Biochemist: The starting design is a nanobody against an HPt domain-containing protein from Flavobacteriaceae.

The target is MKEQAKLDYIDTIAGDDEVFRKKFIGILQSELPLEKAQYENNIVTGAYRAASENVHKIRHKINALGLDQSYEMAVQHESALRENDPSGHIPFMEVLDYMEYYLKTIRV

The nanobody is QLQLVESGGGLVQAGGSLRLSCTASGSVFVMGWFRQGPGKEREFVAYIFGSTGETYYADSVKGRFTISRDNAKNTLYLQMNSLKSEDTAVYYCAAVSEEYLREKVWGKGTRVTVSS

The two are predicted to dock like this:
């Protein structure tokens, strides 16, 4: 994946409010690992409708980090899962792993 | 596009109370209140995060203002007690859409005037 995450949109939303910025990022840091685990469990058990709901929530965090190409891929994967097609799983997991890595580099 | 409609502003005497409302047309990640007093810059008042329900307040309003949300009505409230003349401002509802976490959306504002 050549696409890189950025905080530009979060910084624009927060402006000079450092408390808000830290909380916004902190929510991403705390929620993403849980959502990733729920998604993985739903994939493993074949619960593809539930997995699509996980993707639906996660894609908004992808968008917050400015990952436009990954966001479009997540939308397609969500739709495929509603049709019981998990073929987008591997590339979606690569995005989630990268996001977790990126968020861990940010001290809040 | 997410739309926000505020109401509840008015004239009140110092020590009095008002409740502001803001109705959102869609799902929100975070909602909050900001205010702009005469000749001043817009300042943060309070916000509430949709996923956690966690609230935050500016130091100047802690203990006097309470932010809350009615999810069924998709409506944000600001209960303002023990109002002071320095609370006089236009109060703006703001939100970040759950479907587009890249920008803050603003309402038109509702005027609060606190007379001494």
């Amino acid at each position: 994946m050549k696409e890189q995450a950025k905080l530009d949109y979060i910084d624009t939303i927060a402006g000079d409010d450092e408390v808000f910025r830290k909380k916004f990022i902190g929510i991403l840091q705390s929620e993403l690992p849980l959502e990733k685990a729920q998604y993985e469990n739903n994939i493993v058990t074949g619960a593809y409708r539930a997995a699509s709901e996980n993707v639906h929530k996660i894609r908004h965090k992808i968008n917050a980090l400015g990952l436009d190409q990954s966001y479009e891929m997540a939308v397609q994967h969500e739709s495929a899962l509603r049709e019981n097609d998990p073929s987008g799983h591997i590339p979606f997991m690569e995005v989630l792993d990268y996001m977790e890595y990126y968020l861990k580099t940010i001290r809040v | 596009q997410l739309q926000l409609v505020e109401s509840g502003g008015g004239l009140v005497q110092a020590g009095g109370s008002l409740r502001l409302s803001c109705t959102a047309s869609g799902s929100v990640f975070v909602m909050g209140w900001f205010r702009q007093g005469p000749g001043k810059e817009r300042e943060f008042v309070a916000y509430i995060f949709g996923s956690t329900g966690e609230t935050y307040y500016a130091d100047s309003v802690k203990g006097r203002f309470t932010i809350s949300r009615d999810n069924a009505k998709n409506t944000l409230y600001l209960q303002m007690n023990s109002l002071k003349s320095e609370d006089t401002a236009v109060y703006y509802c703001a939100a970040v859409s759950e479907e587009y976490l890249r920008e803050k959306v603003w309402g038109k504002g509702t005027r609060v005037t606190v007379s001494s």

Numbering is sequential along each chain, with no antibody scheme. How does the binder sit?

Structural biologist: Every structure and outcome here is a computed prediction, untested by experiment. The binder lies against a mostly helical surface. Its F29, V30, Y47 and F49 cover a hydrophobic patch formed by target F20, F24 and I27, while its L101 rests against target F24, H60 and A64. Among the polar contacts, binder E54 pairs with target K23, and binder R102 engages target Y9, N63 and D68.

Biochemist: The first step is G to T at position 50, where the glycine has no lasting contact with the target. What happens?

Structural biologist: The mutation is computed to be favorable and becomes the baseline. The threonine makes no steady contact either, so contacts don't explain the gain. It may stiffen the backbone beside binder F49.

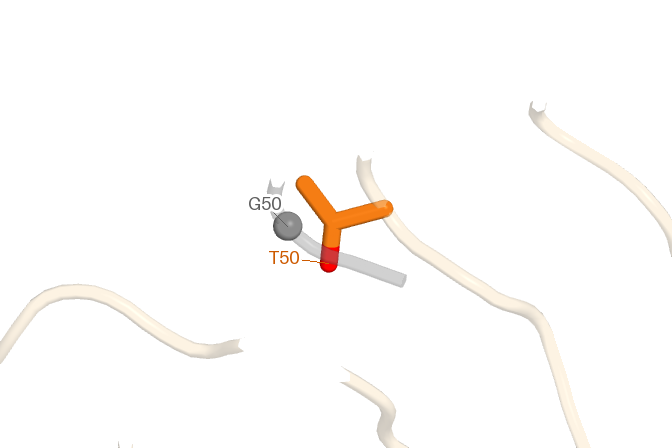
G to T at position 50, with no target residue near enough to draw; close-ups show old side chains in gray, new ones in orange and target residues in blue. Here and below, any dashes link polar atoms that lie close in one sampled model; the text counts only contacts that most of the models share.

Biochemist: What about E to R at position 54? The glutamate forms a salt bridge with target K23.

Structural biologist: That is computed to be strongly unfavorable, so the baseline stands. Arginine puts a positive charge beside the target lysine, probably turning attraction into repulsion.

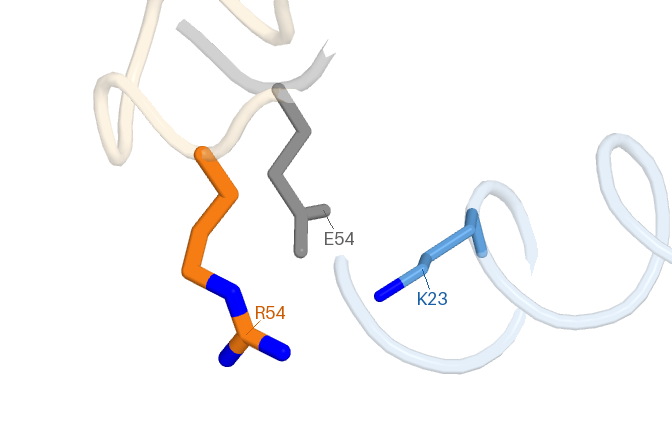
E to R at position 54, with target K23.

Biochemist: Next come E to S at position 98 and R to K at position 102. The glutamate grazes target H60, while the arginine hydrogen-bonds to target Y9 and N63 and pairs with D68.

Structural biologist: Together they are computed to be unfavorable, and neither is kept. Serine still grazes target H60. Lysine retains the salt bridge and a bond to target N63, but loses those to Y9 and the N63 backbone. Its amine probably cannot replace arginine's branched array of donors, though the serine may contribute.

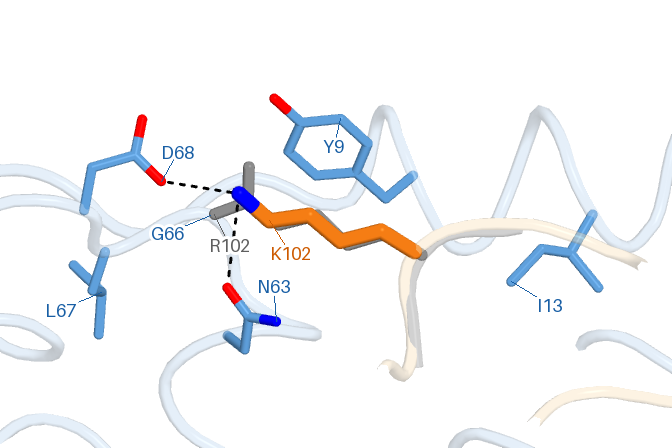
R to K at position 102, with target Y9, N63 and D68.

Biochemist: And F to Y at position 29 with V to L at position 30? The phenylalanine lies against target F24 and I27, the valine against target F20.

Structural biologist: This pair is computed to be very unfavorable and is dropped. The binder shifts, with tyrosine on target F24 and H60 and leucine on F24, and the salt bridge to target K23 breaks. The extra bulk may not fit the original arrangement, but either mutation could be responsible.

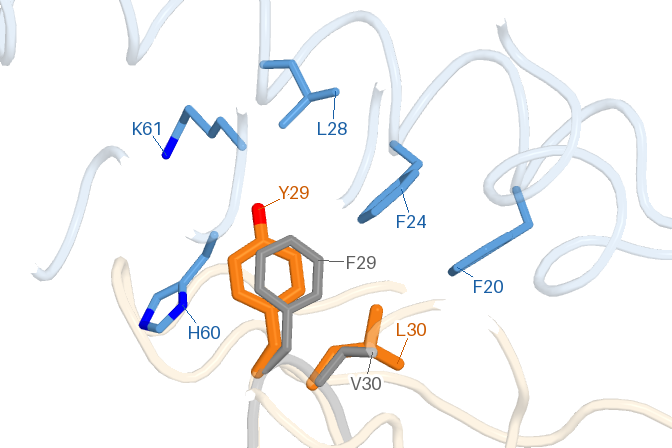
F to Y at position 29 and V to L at position 30, with target F20, F24 and H60, the old binder overlaid on the new pose.

Biochemist: How about M to S at position 31 with E to D at position 54? The methionine has no steady target contact, and the glutamate pairs with target K23.

Structural biologist: The step is computed to be favorable, and both mutations join the baseline. Aspartate keeps the salt bridge, and serine stays off the target. A shorter acid might hold the lysine with less loss of freedom, but the contacts don't show which change helps.

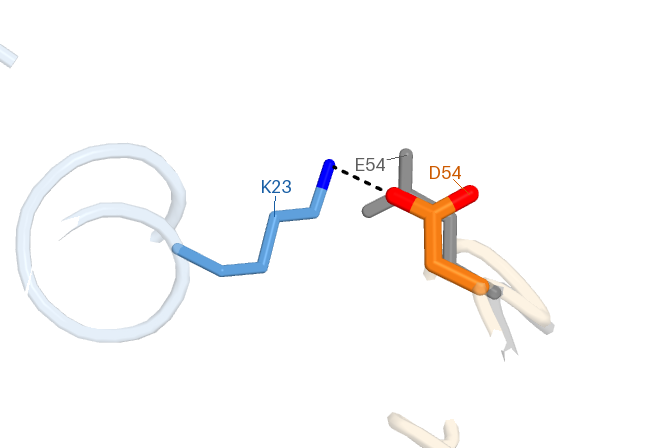
E to D at position 54, with target K23.

Biochemist: Now take F to K at position 29 and L to Y at position 101. Both old residues touch target F24, the phenylalanine also reaching I27 and the leucine H60 and A64.

Structural biologist: They are computed to be highly unfavorable, leaving the baseline unchanged. Tyrosine keeps the leucine's partners. Lysine leaves the hydrophobic patch and pairs with target E31, but also approaches the like charge of target K61. The new salt bridge probably cannot repay those costs, and tyrosine's size may matter too.

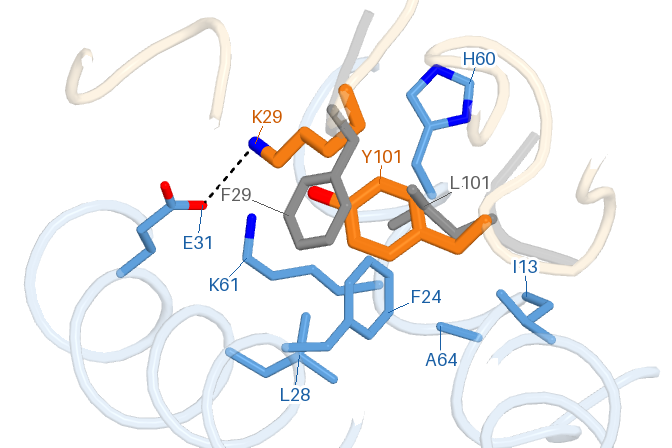
F to K at position 29 and L to Y at position 101, with target F24, E31, H60 and K61.

Biochemist: What of S to D at position 51 with R to G at position 102? The serine skims target I27 and E31, and the arginine holds target Y9, N63 and D68.

Structural biologist: That combination is computed to be strongly unfavorable and is set aside. The binder can no longer be placed reliably. Plausibly, glycine gives up the arginine's network while aspartate repels target E31.

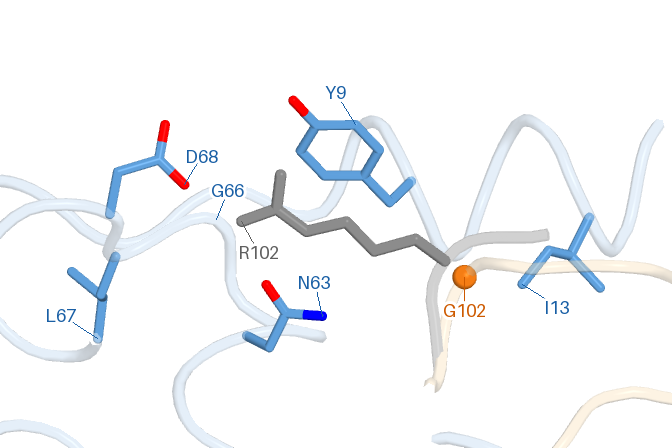
R to G at position 102, overlaid on the earlier pose, with target Y9, N63 and D68.

Biochemist: Then Y to E at position 47? The tyrosine rests on target F20 and hydrogen-bonds to its backbone.

Structural biologist: It is computed to be unfavorable, so tyrosine stays. Glutamate still touches target F20, but loses the hydrogen bond and sits near target D17, which likely repels it.

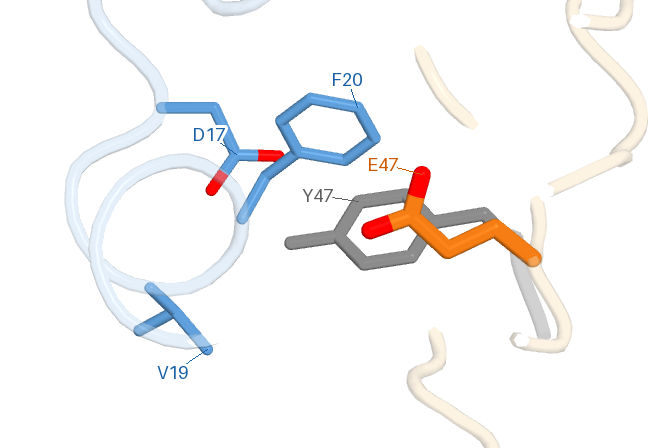
Y to E at position 47, with target D17, V19 and F20.

Biochemist: And Y to R at position 47, replacing that same partner of target F20?

Structural biologist: This too is computed to be unfavorable and is not kept. Arginine touches target F20 and forms a salt bridge with D17, yet lacks the backbone bond. Since both charges lose, repulsion cannot be the whole story. A charged group may simply suit this hydrophobic edge poorly.

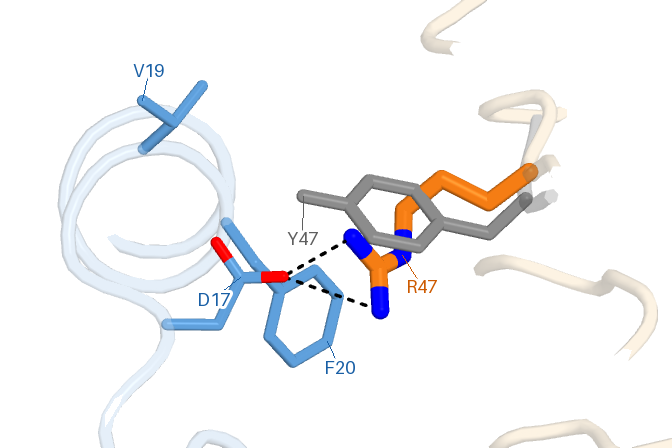
Y to R at position 47, with target D17, V19 and F20.

Biochemist: Consider D to Q at position 54 and L to Q at position 101. The aspartate pairs with target K23, and the leucine covers target F24, H60 and A64.

Structural biologist: The result is computed to be very unfavorable, and the baseline holds. The binder moves, its Q54 landing on target I27 and its Q101 only brushing target Y9. Losing a salt bridge and a hydrophobic anchor together probably unseats it.

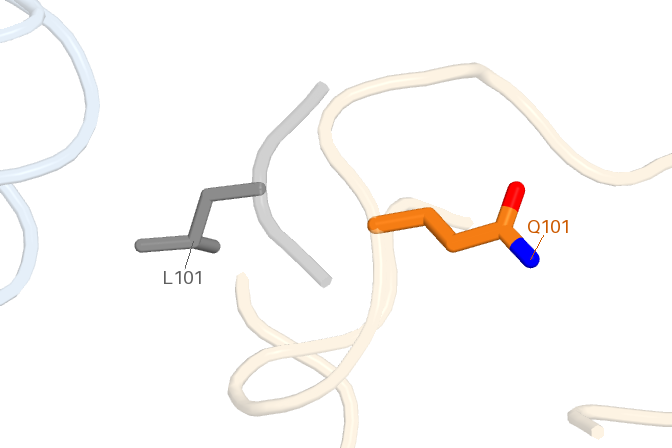
L to Q at position 101, the old binder overlaid on the new pose, with no target residue near enough to draw.

Biochemist: What does T to V at position 52 do? The threonine leans on target K23 and I27.

Structural biologist: It is computed to be about neutral, so threonine remains. Valine meets the same residues more lightly, suggesting that neither the hydroxyl nor close packing here matters much.

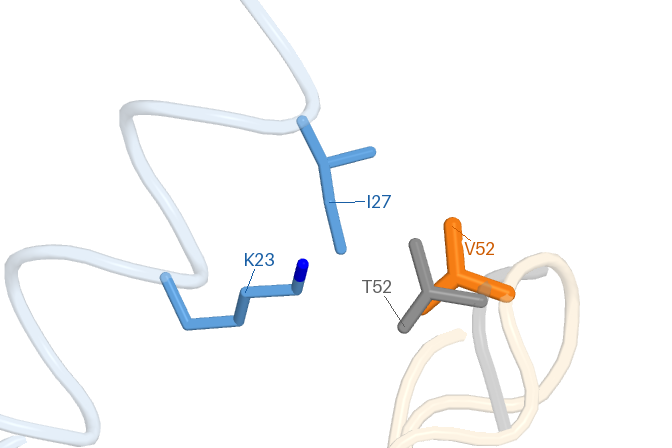
T to V at position 52, with target K23 and I27.

Biochemist: Next are Y to N at position 47 and Y to F at position 56. These tyrosines touch target F20 and V19, respectively.

Structural biologist: The pair is computed to be roughly neutral and is not adopted. Asparagine hardly reaches target F20, while phenylalanine contacts both V19 and K23 of the target. A gain may offset a loss, or position 47 may tolerate an uncharged replacement.

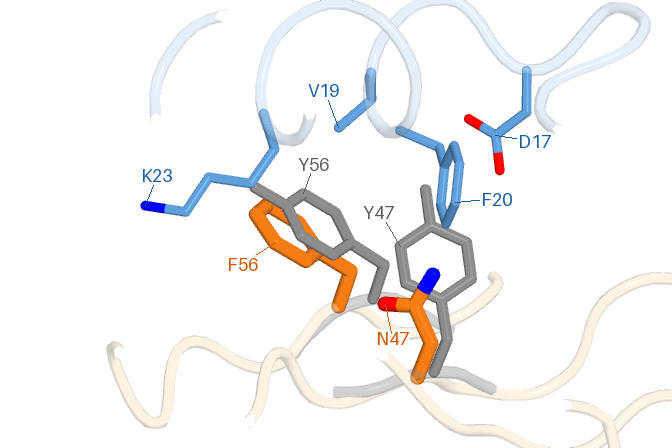
Y to N at position 47 and Y to F at position 56, with target V19, F20 and K23.

Biochemist: How about L to T at position 101 with R to K at position 102? The leucine meets target F24, H60 and A64, the arginine target Y9, N63 and D68.

Structural biologist: These are computed to be highly unfavorable, and both are discarded. No dependable binding arrangement emerges. Threonine offers less hydrophobic surface and lysine fewer hydrogen bonds, so neighboring anchors may weaken at once.

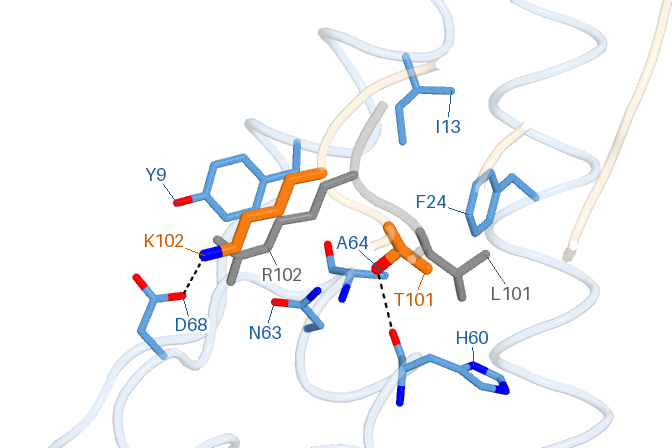
L to T at position 101 and R to K at position 102, with target Y9, F24, H60, N63 and D68.

Biochemist: And Y to D at position 47 with Y to H at position 100? The first tyrosine lies on target F20, the second on target N63.

Structural biologist: The step is computed to be strongly unfavorable, so both tyrosines stay. Each replacement only skims its partner, and binder E99 loses its packing against target H60. A cost for charge at position 47 would fit the earlier steps, though histidine may share the blame.

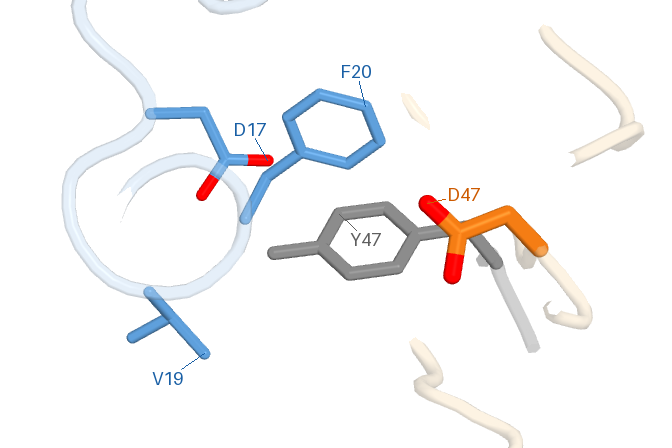
Y to D at position 47, with target D17, V19 and F20.

Biochemist: Now S to R at position 51 and E to G at position 98. The serine lightly touches target I27 and E31, the glutamate target H60.

Structural biologist: They are computed to be unfavorable by a wide margin and are left out. Arginine gains a salt bridge with target E31, while binder F49 loses touch with target F24. The contacts hardly explain so large a drop; arginine may crowd its neighbors, or glycine may loosen its loop.

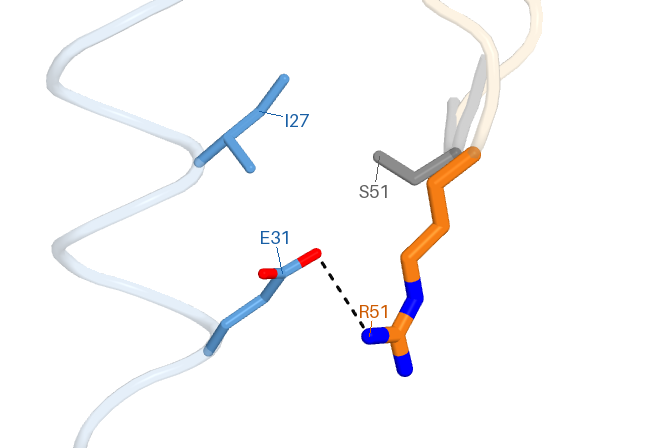
S to R at position 51, with target I27 and E31.

Biochemist: What about Y to N at position 56 with K to R at position 104? In the baseline, the tyrosine rests on target V19 and the lysine on target I13.

Structural biologist: This pair is computed to be favorable and gives a new baseline. Asparagine only grazes target V19, while arginine hydrogen-bonds to the backbone of target I13. That bond may help, and the ring at position 56 seems dispensable, but neither mutation can be credited alone.

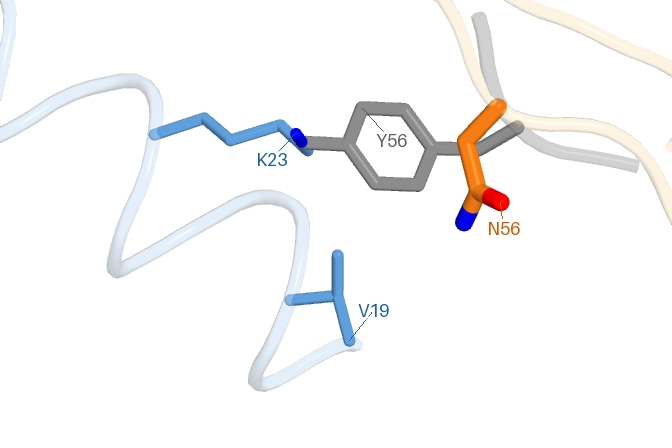
Y to N at position 56, with target V19 and K23.

Biochemist: Then E to L at position 98 and E to G at position 103? These glutamates just brush target H60 and I13, respectively.

Structural biologist: The change is computed to be about neutral, and the baseline stays. The new leucine takes over target F24, H60 and A64, while binder L101 moves to target Y9 and N63. Glycine's backbone bonds to target Y9. One leucine apparently substitutes for another, with little net effect.

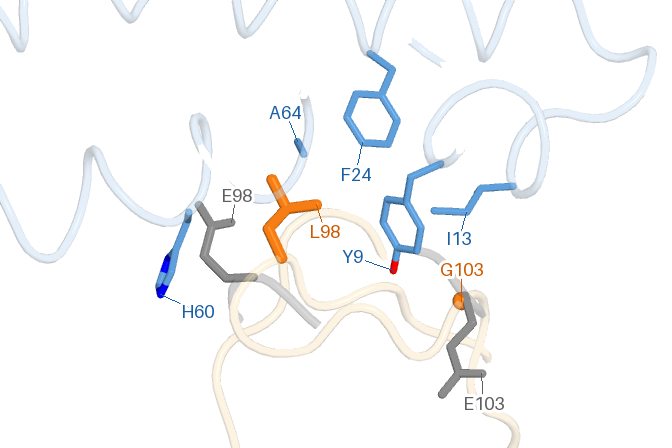
E to L at position 98 and E to G at position 103, with target Y9, F24, H60 and A64, the old binder overlaid on the new pose.

Biochemist: Take F to G at position 49 and D to S at position 54. The ring spans target F20, K23, F24 and I27, and the aspartate pairs with that lysine.

Structural biologist: Together they are computed to be very unfavorable, and neither carries forward. The binder's placement becomes uncertain, probably because a broad hydrophobic contact and the adjacent charge pair are both removed.

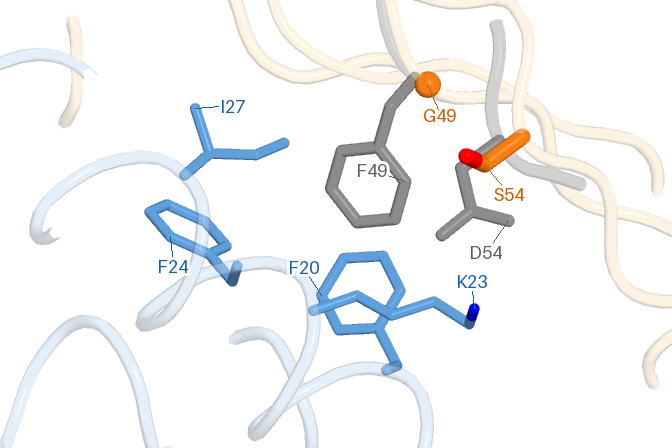
F to G at position 49 and D to S at position 54, overlaid on the earlier pose, with target F20, K23, F24 and I27.

Biochemist: And F to V at position 29, where the ring touches target F24 and I27?

Structural biologist: That mutation alone is computed to be strongly unfavorable, so phenylalanine stays. Valine reaches target F24 but not I27. Binder S51 also loses a hydrogen bond to target E31, and binder T52 its contact with target I27. The ring's reach probably helps seat this whole side.

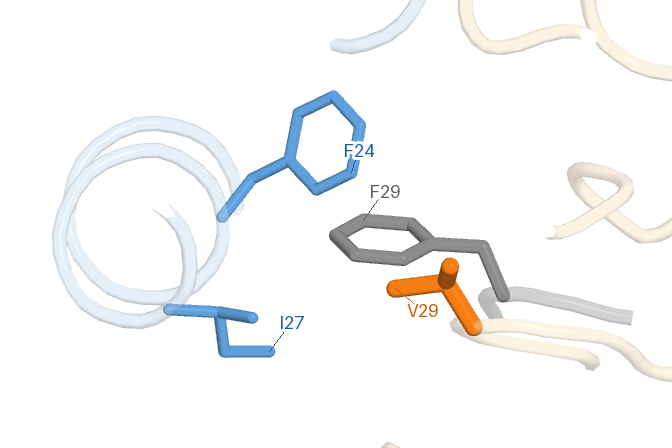
F to V at position 29, with target F24 and I27.

Biochemist: Which design comes out best overall?

Structural biologist: It combines M to S at position 31, G to T at position 50, E to D at position 54, Y to N at position 56 and K to R at position 104. It is computed to be far more favorable than the start, with a confidently predicted interface.

Its sequence is QLQLVESGGGLVQAGGSLRLSCTASGSVFVSGWFRQGPGKEREFVAYIFTSTGDTNYADSVKGRFTISRDNAKNTLYLQMNSLKSEDTAVYYCAAVSEEYLRERVWGKGTRVTVSS

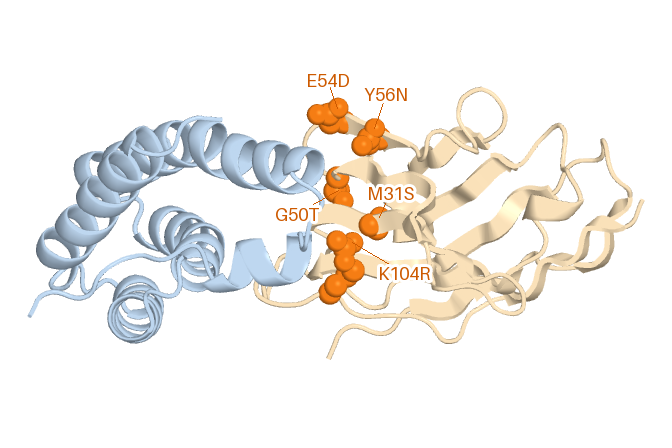
The whole final complex, with the target pale blue, the binder pale orange and side chains that differ from the start as orange spheres.

Biochemist: So what does this target want from a binder?

Structural biologist: The predictions favor hydrophobic cover for target F20, F24 and I27, supplied by binder F29 and F49 with V30 alongside. They also favor a leucine against target F24, H60 and A64, here binder L101. Around that core, they prefer an acid at binder position 54 facing target K23, and arginine at binder position 102 for target Y9, N63 and D68. Binder position 47 does best uncharged, with tyrosine reaching the backbone of target F20, and binder R104 may help at target I13.

Single mutations support the preferences at positions 29, 47 and 54, while the others rest on paired changes. Binder positions 52 and 56 look more forgiving. The predictions argue against shrinking the hydrophobic anchors or making them polar, enlarging positions 29 and 30 together, placing positive charge beside target K23, and accepting a new salt bridge at the expense of packing on the hydrophobic patch.